Researcher: The target is a DUF3788 domain-containing protein from Bacillota: MQEVFPTNQELNEMLGTEKYNVWVGICNLVENLYEMDILRKNTSWNNWKYEHKYRRGGKTLCTLYAKDNCFCIQIIFGKDERAKFENEQHTYSDEIQSIYNNSTTYHDGKWMYFEPVNSLLEDIQKLLHIKRLPNKK

The starting design is a 74-residue minibinder: SLSPEEAYAELKAKADAAYEARQARRRAAGLPDEDPSESALLPFYRLIVRADQILKNGGSGIEEVLAEFRRLLQ

This is the structural model for those sequences.
């Protein structure tokens, strides 16, 4: 049995075209650079409807959550990844620096969990690079 | 009797104690520290993030978060 996940048209209608284009931009960015498993499912956690996770080798790269008119990306940094980000933090946009500094830290984990916009896609690529080197040619 | 903030702090302290005990056992067994994104404690991490947002910024849902937190600590 397959998970029930919206078609591209259904997701476009749910998010609206502007946010859908950002979602697609993130998905293309990840899938062009990384060979990842894609795990899709329904979810009710925190009022989200859908989860779209990129994962490989027991390590999650990032997770996208979607609901009506809204989506977010979740990127979780561990201890070493936090240190790497903090060392290069000045190279990121002010928005990403603010998001990181205001993100919840619990034990070693830093929980970057935010609504992306198109202007942040380059920074998101850099954040993912902290977690995993690109492995697709 | 307890405010939502006080109830959260109490539950978080129990989760922190469980985390520390878990990490101590793992280190004694020679195991590496867990990646937070793949930790068995991820359900607690999600509740901490949600509760922190509600208490910091306002909003509804804190009692549901606290109830789930208690459920996970059983």
């Amino acid at each position: 049995m397959q998970e029930v996940f919206p078609t591209n048209q259904e997701l476009n209608e749910m998010l609206g075209t502007e946010k859908y284009n950002v979602w697609v931009g993130i998905c293309n960015l990840v899938e062009n650079l990384y060979e990842m498993d894609i795990l899709r499912k329904n979810t009710s956690w925190n009022n989200w409807k859908y989860e779209h996770k990129y994962r490989r080798g027991g390590k999650t790269l990032c997770t996208l959550y979607a609901k009506d008119n809204c989506f977010c990306i979740q990127i979780i940094f561990g201890k070493d990844e936090r240190a790497k980000f903090e060392n290069e933090q000045h190279t990121y946009s002010d928005e990403i620096q603010s998001i990181y500094n205001n993100s919840t830290t619990y034990h070693d984990g830093k929980w970057m969990y935010f609504e992306p916009v198109n202007s942040l896609l380059e920074d998101i690529q850099k954040l993912l690079h902290i977690k995993r080197l690109p492995n697709k040619k | 009797s307890l405010s939502p903030e006080e109830a959260y702090a109490e539950l978080k302290a129990k989760a922190d104690a469980a985390y520390e005990a878990r990490q101590a056992r793992r280190r004694a067994a020679g195991l590496p520290d867990e990646d937070p994104s793949e930790s068995a404690l991820l359900p607690f991490y999600r509740l901490i993030v949600r509760a922190d947002q509600i208490l910091k910024n306002g909003g509804s849902g804190i009692e549901e978060v606290l109830a789930e937190f208690r459920r996970l600590l059983q």

Where do they meet?

Modeller: The structures and binding outcomes here are all computed, not measured. The site lies mainly on target strands and loops. The binder's first helix meets target Y106 and H107, and the following loop lies against target R55, G58 to T60, I76 and G78. Its second helix covers target W45, Y106 and W111.

Researcher: What do K12R in the first helix and R50L in the second do?

Modeller: Together they are predicted to be neutral. Binder R12 keeps lysine's contact with target Y106 and adds a hydrogen bond to the target T105 backbone. Leucine gives up arginine's hydrogen bond to target N46 and rests against both N46 and W45. Neither change is kept.

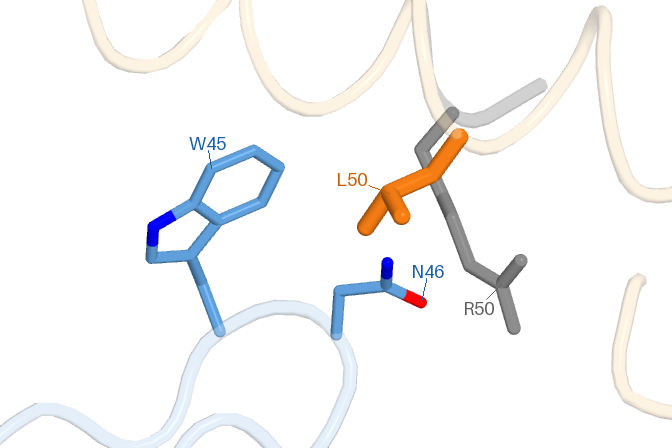
R50L beside target W45 and N46, with the old side chain gray, the new one orange and target residues blue. Dashes in these pictures mark polar contacts in a single prediction; some don't hold up in repeat predictions, and the text doesn't count them.

Researcher: And E38P, in the loop?

Modeller: That is predicted to be deleterious. The glutamate forms a salt bridge with target R55 and hydrogen bonds to the side chain and backbone of T60. Proline's side chain can do neither, a plausible cause, though the variant cannot be placed reliably.

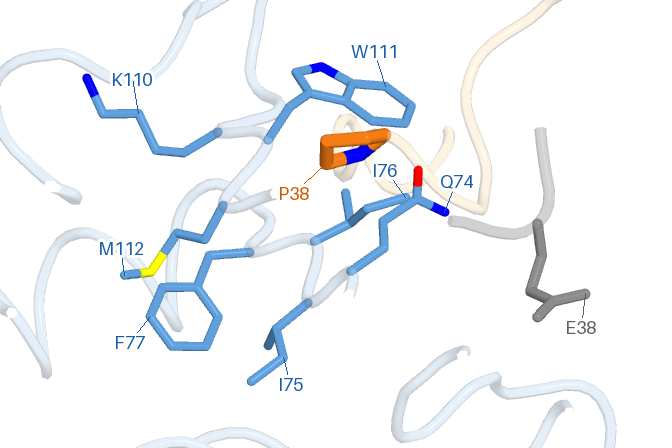
E38P laid onto the earlier design's pose, with target I76, F77 and W111 among the residues drawn.

Researcher: What about two loop changes, D35Y and E38V?

Modeller: The prediction is deleterious. Binder D35 only grazes target K59, whereas E38 holds a polar network that valine cannot supply. That suggests position 38, but the variant's placement is uncertain and the trial does not separate the changes.

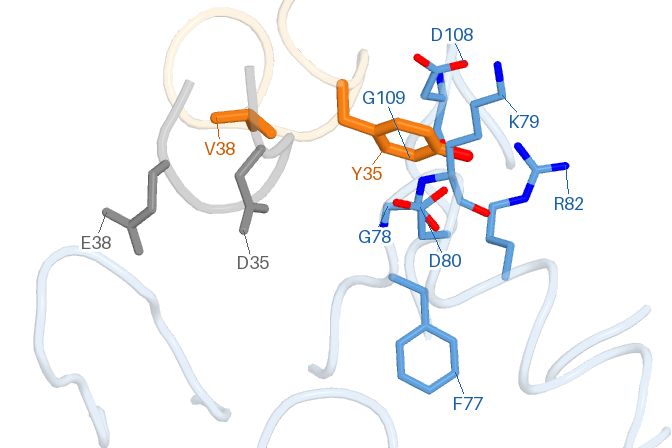
D35Y and E38V laid onto the earlier design's pose, near target G78, K79, D80 and D108.

Researcher: Suppose tyrosines go in, as E38Y and R50Y?

Modeller: This pair is predicted to be deleterious, with no dependable structure. Tyrosine can form hydrogen bonds but lacks the charge that pairs with target R55. Replacing binder R50 may also disturb the contact with target N46.

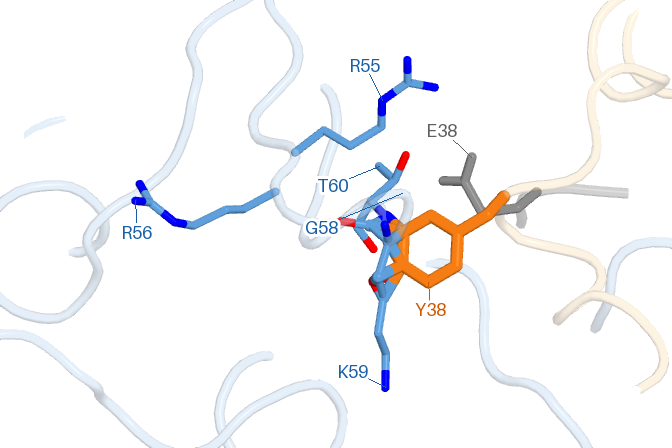
E38Y with target R55, G58, K59 and T60.

Researcher: How does E38A fare alone?

Modeller: It too is predicted to be deleterious. The pose is again unresolved, but alanine adds neither bulk nor proline's rigidity. Loss of the carboxylate facing target R55 and T60 is the simplest explanation for all these replacements.

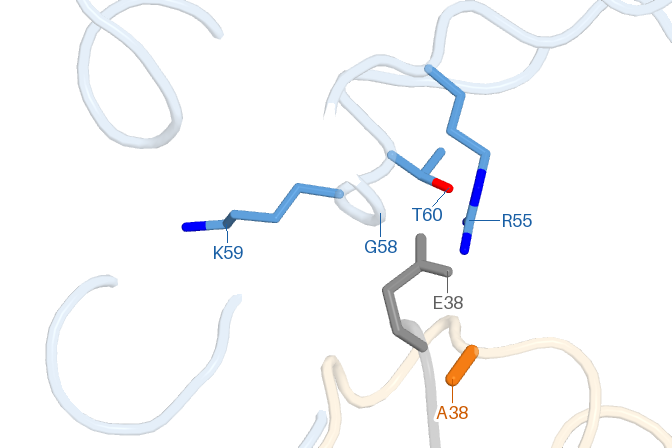
E38A with target R55, G58, K59 and T60.

Researcher: What happens with I48Y in the second helix?

Modeller: The predicted effect is neutral. Tyrosine keeps isoleucine's contact with target Y106 and reaches H107 with a hydrogen bond. Meanwhile binder D16 loses its hold on target Y106, so gains and losses may cancel.

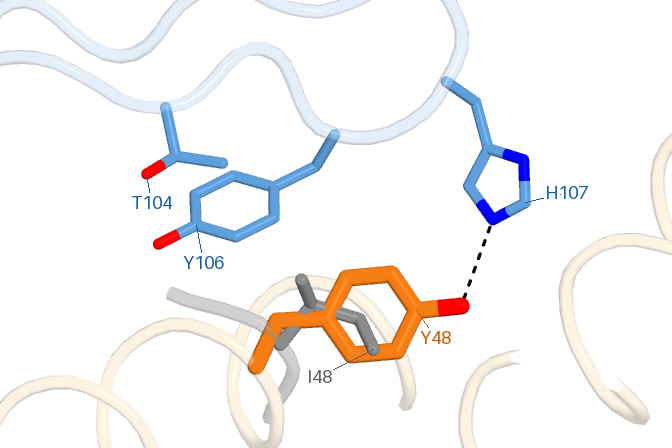
I48Y with target T104, Y106 and H107.

Researcher: And S37D in the loop, with V49M in the second helix?

Modeller: They come out neutral in the prediction. Aspartate stays against target I76, as serine does, and adds contact with T60 and a salt bridge to K53. Methionine retains valine's contacts with target T104 and W111 and reaches W45. Why these additions bring no gain is unclear.

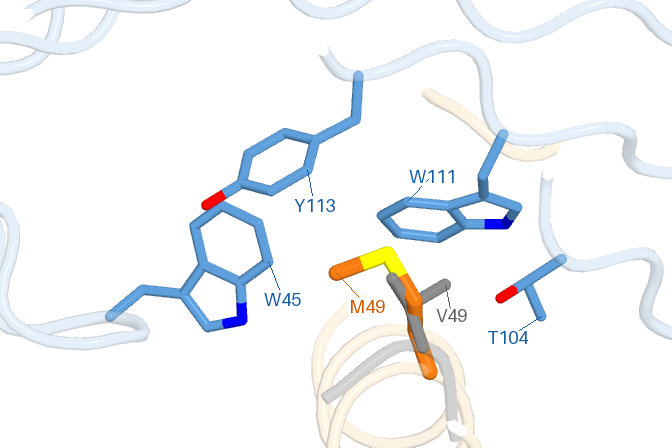
V49M with target W45, T104, W111 and Y113.

Researcher: What about P36S in the loop and Y45F in the second helix?

Modeller: That combination is predicted to be deleterious. Binder P36 nestles against target I76, G78 and G109, and binder Y45 lies on target Y106 and W111. Serine may loosen the loop, but there is no trustworthy pose, and either change could be responsible.

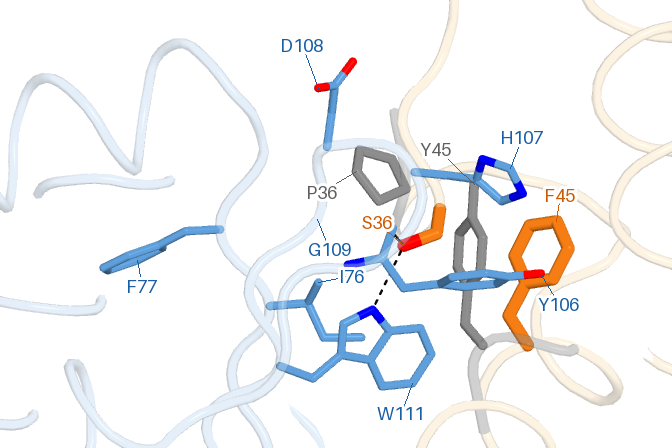
P36S and Y45F with target I76, Y106, G109 and W111.

Researcher: How do L42D and I48M, both in the second helix, compare?

Modeller: They are predicted to be neutral, so the starting design remains the current lead. Aspartate loses leucine's nonpolar contact with target W111, while methionine extends from target Y106 to H107. The binder shifts, gaining loop contacts as its K12 and D16 leave target Y106, perhaps an even trade.

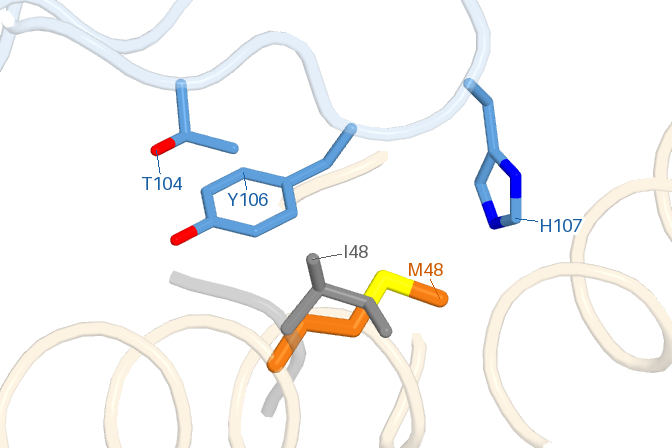
I48M with target T104, Y106 and H107.

Researcher: What of Q23R in the first helix, together with R50S?

Modeller: This trial is predicted to be beneficial, and the variant becomes the current lead. Neither glutamine nor arginine at 23 makes a lasting contact, and serine only brushes target W45 and N46, without R50's hydrogen bond. The gains appear in the loop, where binder D35 meets target K59 and binder S37 hydrogen bonds to the target T60 backbone. The effect may be indirect, and neither change can be credited alone.

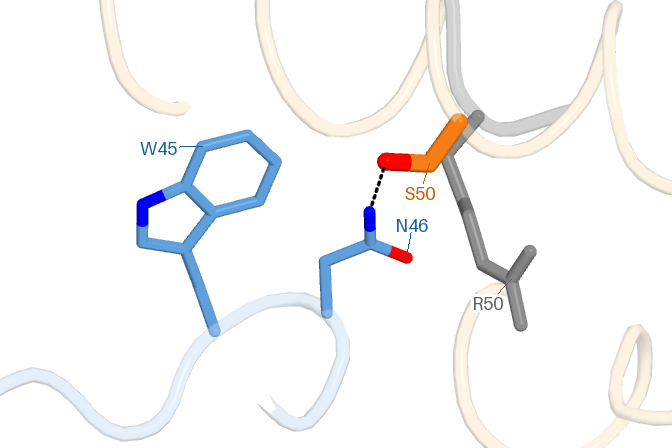
R50S with target W45 and N46.

Researcher: On that design, what does Y45F do by itself?

Modeller: Here it is predicted to be deleterious. Phenylalanine lies on target Y106 and W111 just as tyrosine does, but the new contacts of binder D35 and S37 disappear. The local contacts don't explain how removing a hydroxyl affects the loop.

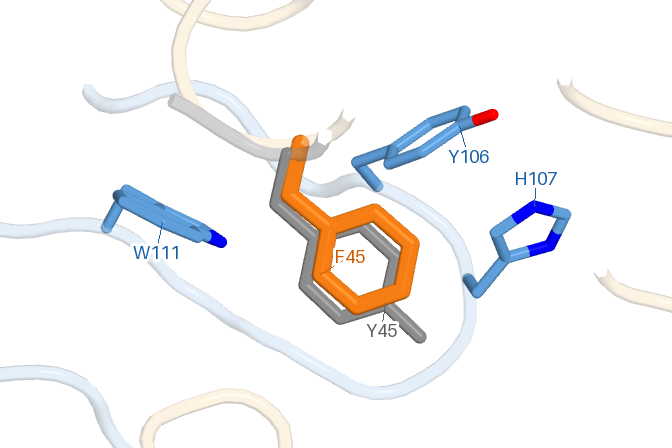
Y45F with target Y106, H107 and W111.

Researcher: And Y19F in the first helix, with I48M?

Modeller: These are predicted to be strongly beneficial, and both join the current lead. Each keeps its predecessor's partner: target H107 for F19, and target Y106 for M48. Around them, binder K12 and D16 release target Y106, binder E20 hydrogen bonds to target H107, and target D108 gains a salt bridge with binder R23 and contact with binder P36.

The nonpolar replacements may let the helices settle so that R23 reaches that acidic partner. I48M was also part of a neutral pair, and neither change is tested alone.

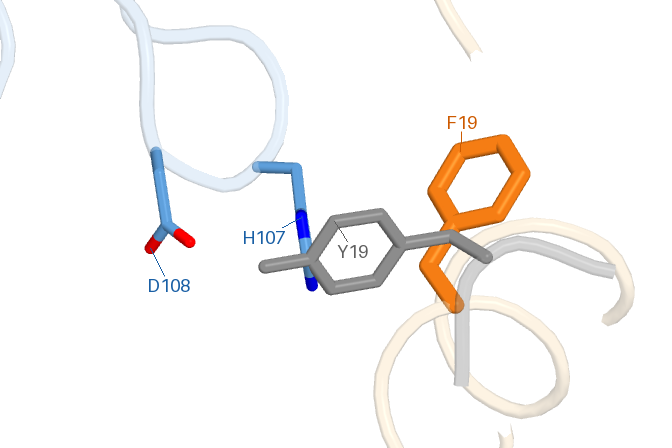
Y19F with target H107 and D108.

Researcher: What follows from R23N and P36Y?

Modeller: A strongly deleterious effect is predicted. Asparagine keeps the hydrogen bond to target H107 but loses the salt bridge to D108. Tyrosine adds hydrogen bonds to target E81, K131 and the backbones of I76 and G78, yet binder S37 loses its bond to the target T60 backbone. The missing charge or an altered loop shape may outweigh the new contacts.

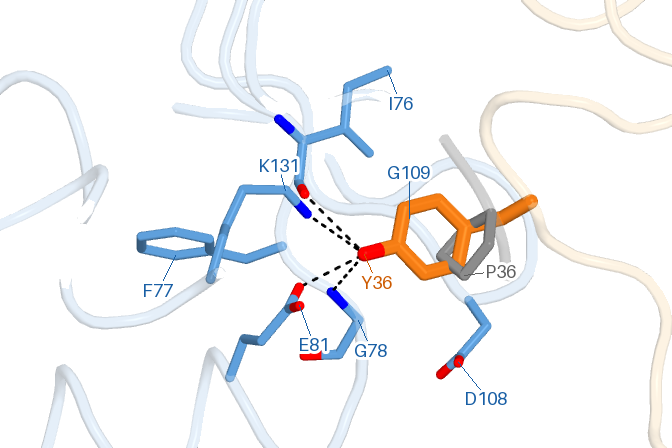
P36Y with target I76, G78, E81 and K131.

Researcher: How about E38Q, with R46Y in the second helix?

Modeller: The pair is predicted to be deleterious. Glutamine bonds to the target K59 backbone, abandoning glutamate's links to R55 and T60, and binder S37 also leaves target T60. Tyrosine preserves arginine's contacts with target W45 and W111 and adds hydrogen bonds to Y65 and Q74, apparently without compensating.

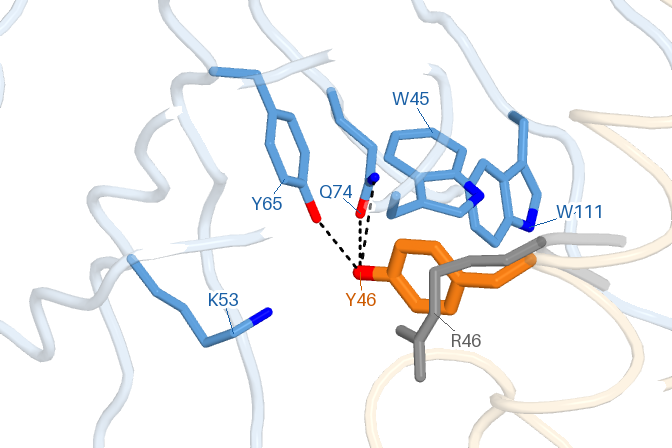
R46Y with target W45, Y65, Q74 and W111.

Researcher: And E38Q paired with P36A?

Modeller: Strongly deleterious, by the prediction. This time glutamine hydrogen bonds to target R55 and T60, but being uncharged it forms no salt bridge. Alanine touches target D108 while losing proline's fit against I76, G78 and G109. Both losses could contribute.

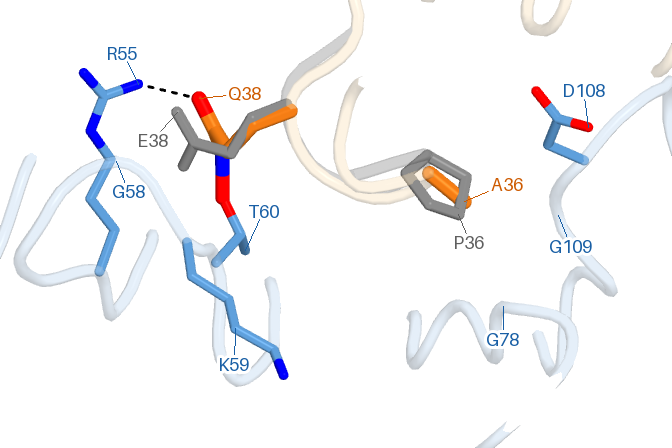
E38Q and P36A with target R55, T60, G78, D108 and G109.

Researcher: What do S37V and S50I do?

Modeller: They are predicted to be strongly deleterious. In the current lead, binder S37 hydrogen bonds to target T60, and binder S50 now bonds to target W45 and N46. Branched nonpolar side chains remove those hydroxyls and may crowd the interface, though no reliable pose shows this.

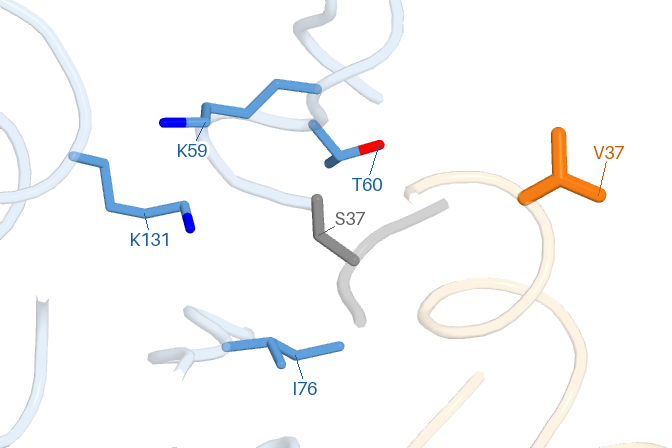
S37V laid onto the earlier design's pose, with target K59, T60, I76 and K131.

Researcher: What does Y45F do in the current lead, with F19 and M48 present?

Modeller: Now it is predicted to be beneficial, and it is kept. The ring stays against target Y106, H107 and W111, losing the hydroxyl's bond to H107. Binder E20 also loses its bond to target H107, and binder P36 leaves target I76, so the contacts don't explain the gain. Since the same change was deleterious before Y19F and I48M, its effect appears to depend on them.

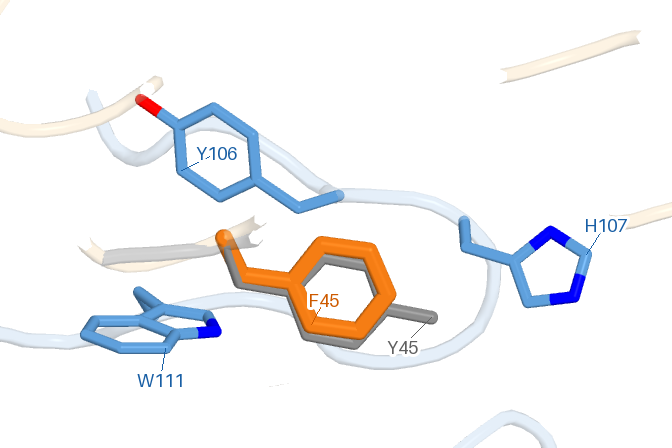
Y45F with target Y106, H107 and W111.

Researcher: Which design is best overall?

Modeller: The one carrying Y19F, Q23R, Y45F, I48M and R50S. It is predicted to be far better than the start, with a confidently modelled interface: SLSPEEAYAELKAKADAAFEARRARRRAAGLPDEDPSESALLPFFRLMVSADQILKNGGSGIEEVLAEFRRLLQ

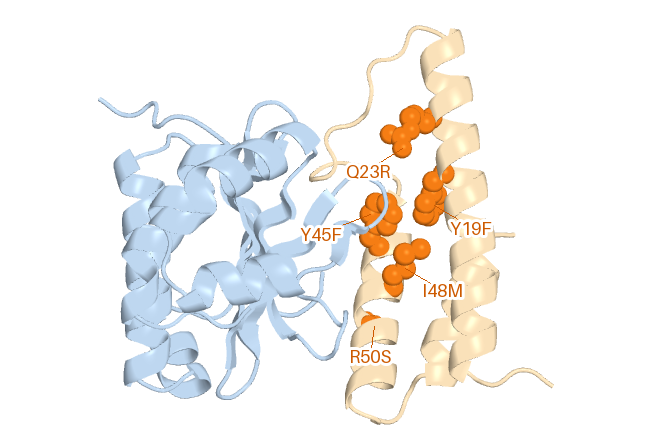
The final complex, with the target pale blue, the binder pale orange and side chains that differ from the start as orange spheres.

Researcher: So what does this target want from a binder?

Modeller: In the binder's loop, the predictions favor glutamate at 38 for target R55 and T60, proline at 36 against target G78 and G109, and a small polar residue at 37. In the first helix, they favor phenylalanine at 19 against target H107 and arginine at 23 for target D108.

In the second helix, they favor nonpolar F45, M48 and V49 over the aromatic patch around target Y106 and W111, plus serine at 50 beside target W45 and N46. Phenylalanine at 45 is preferred only in the design that already has F19 and M48, and most of the other preferences rest on paired changes.

They argue against replacing E38, even with glutamine. They also disfavor the combinations that remove P36 or R23, or make both S37 and S50 hydrophobic. Extra hydrogen bonds from a bulkier side chain are not enough on their own to improve predicted binding.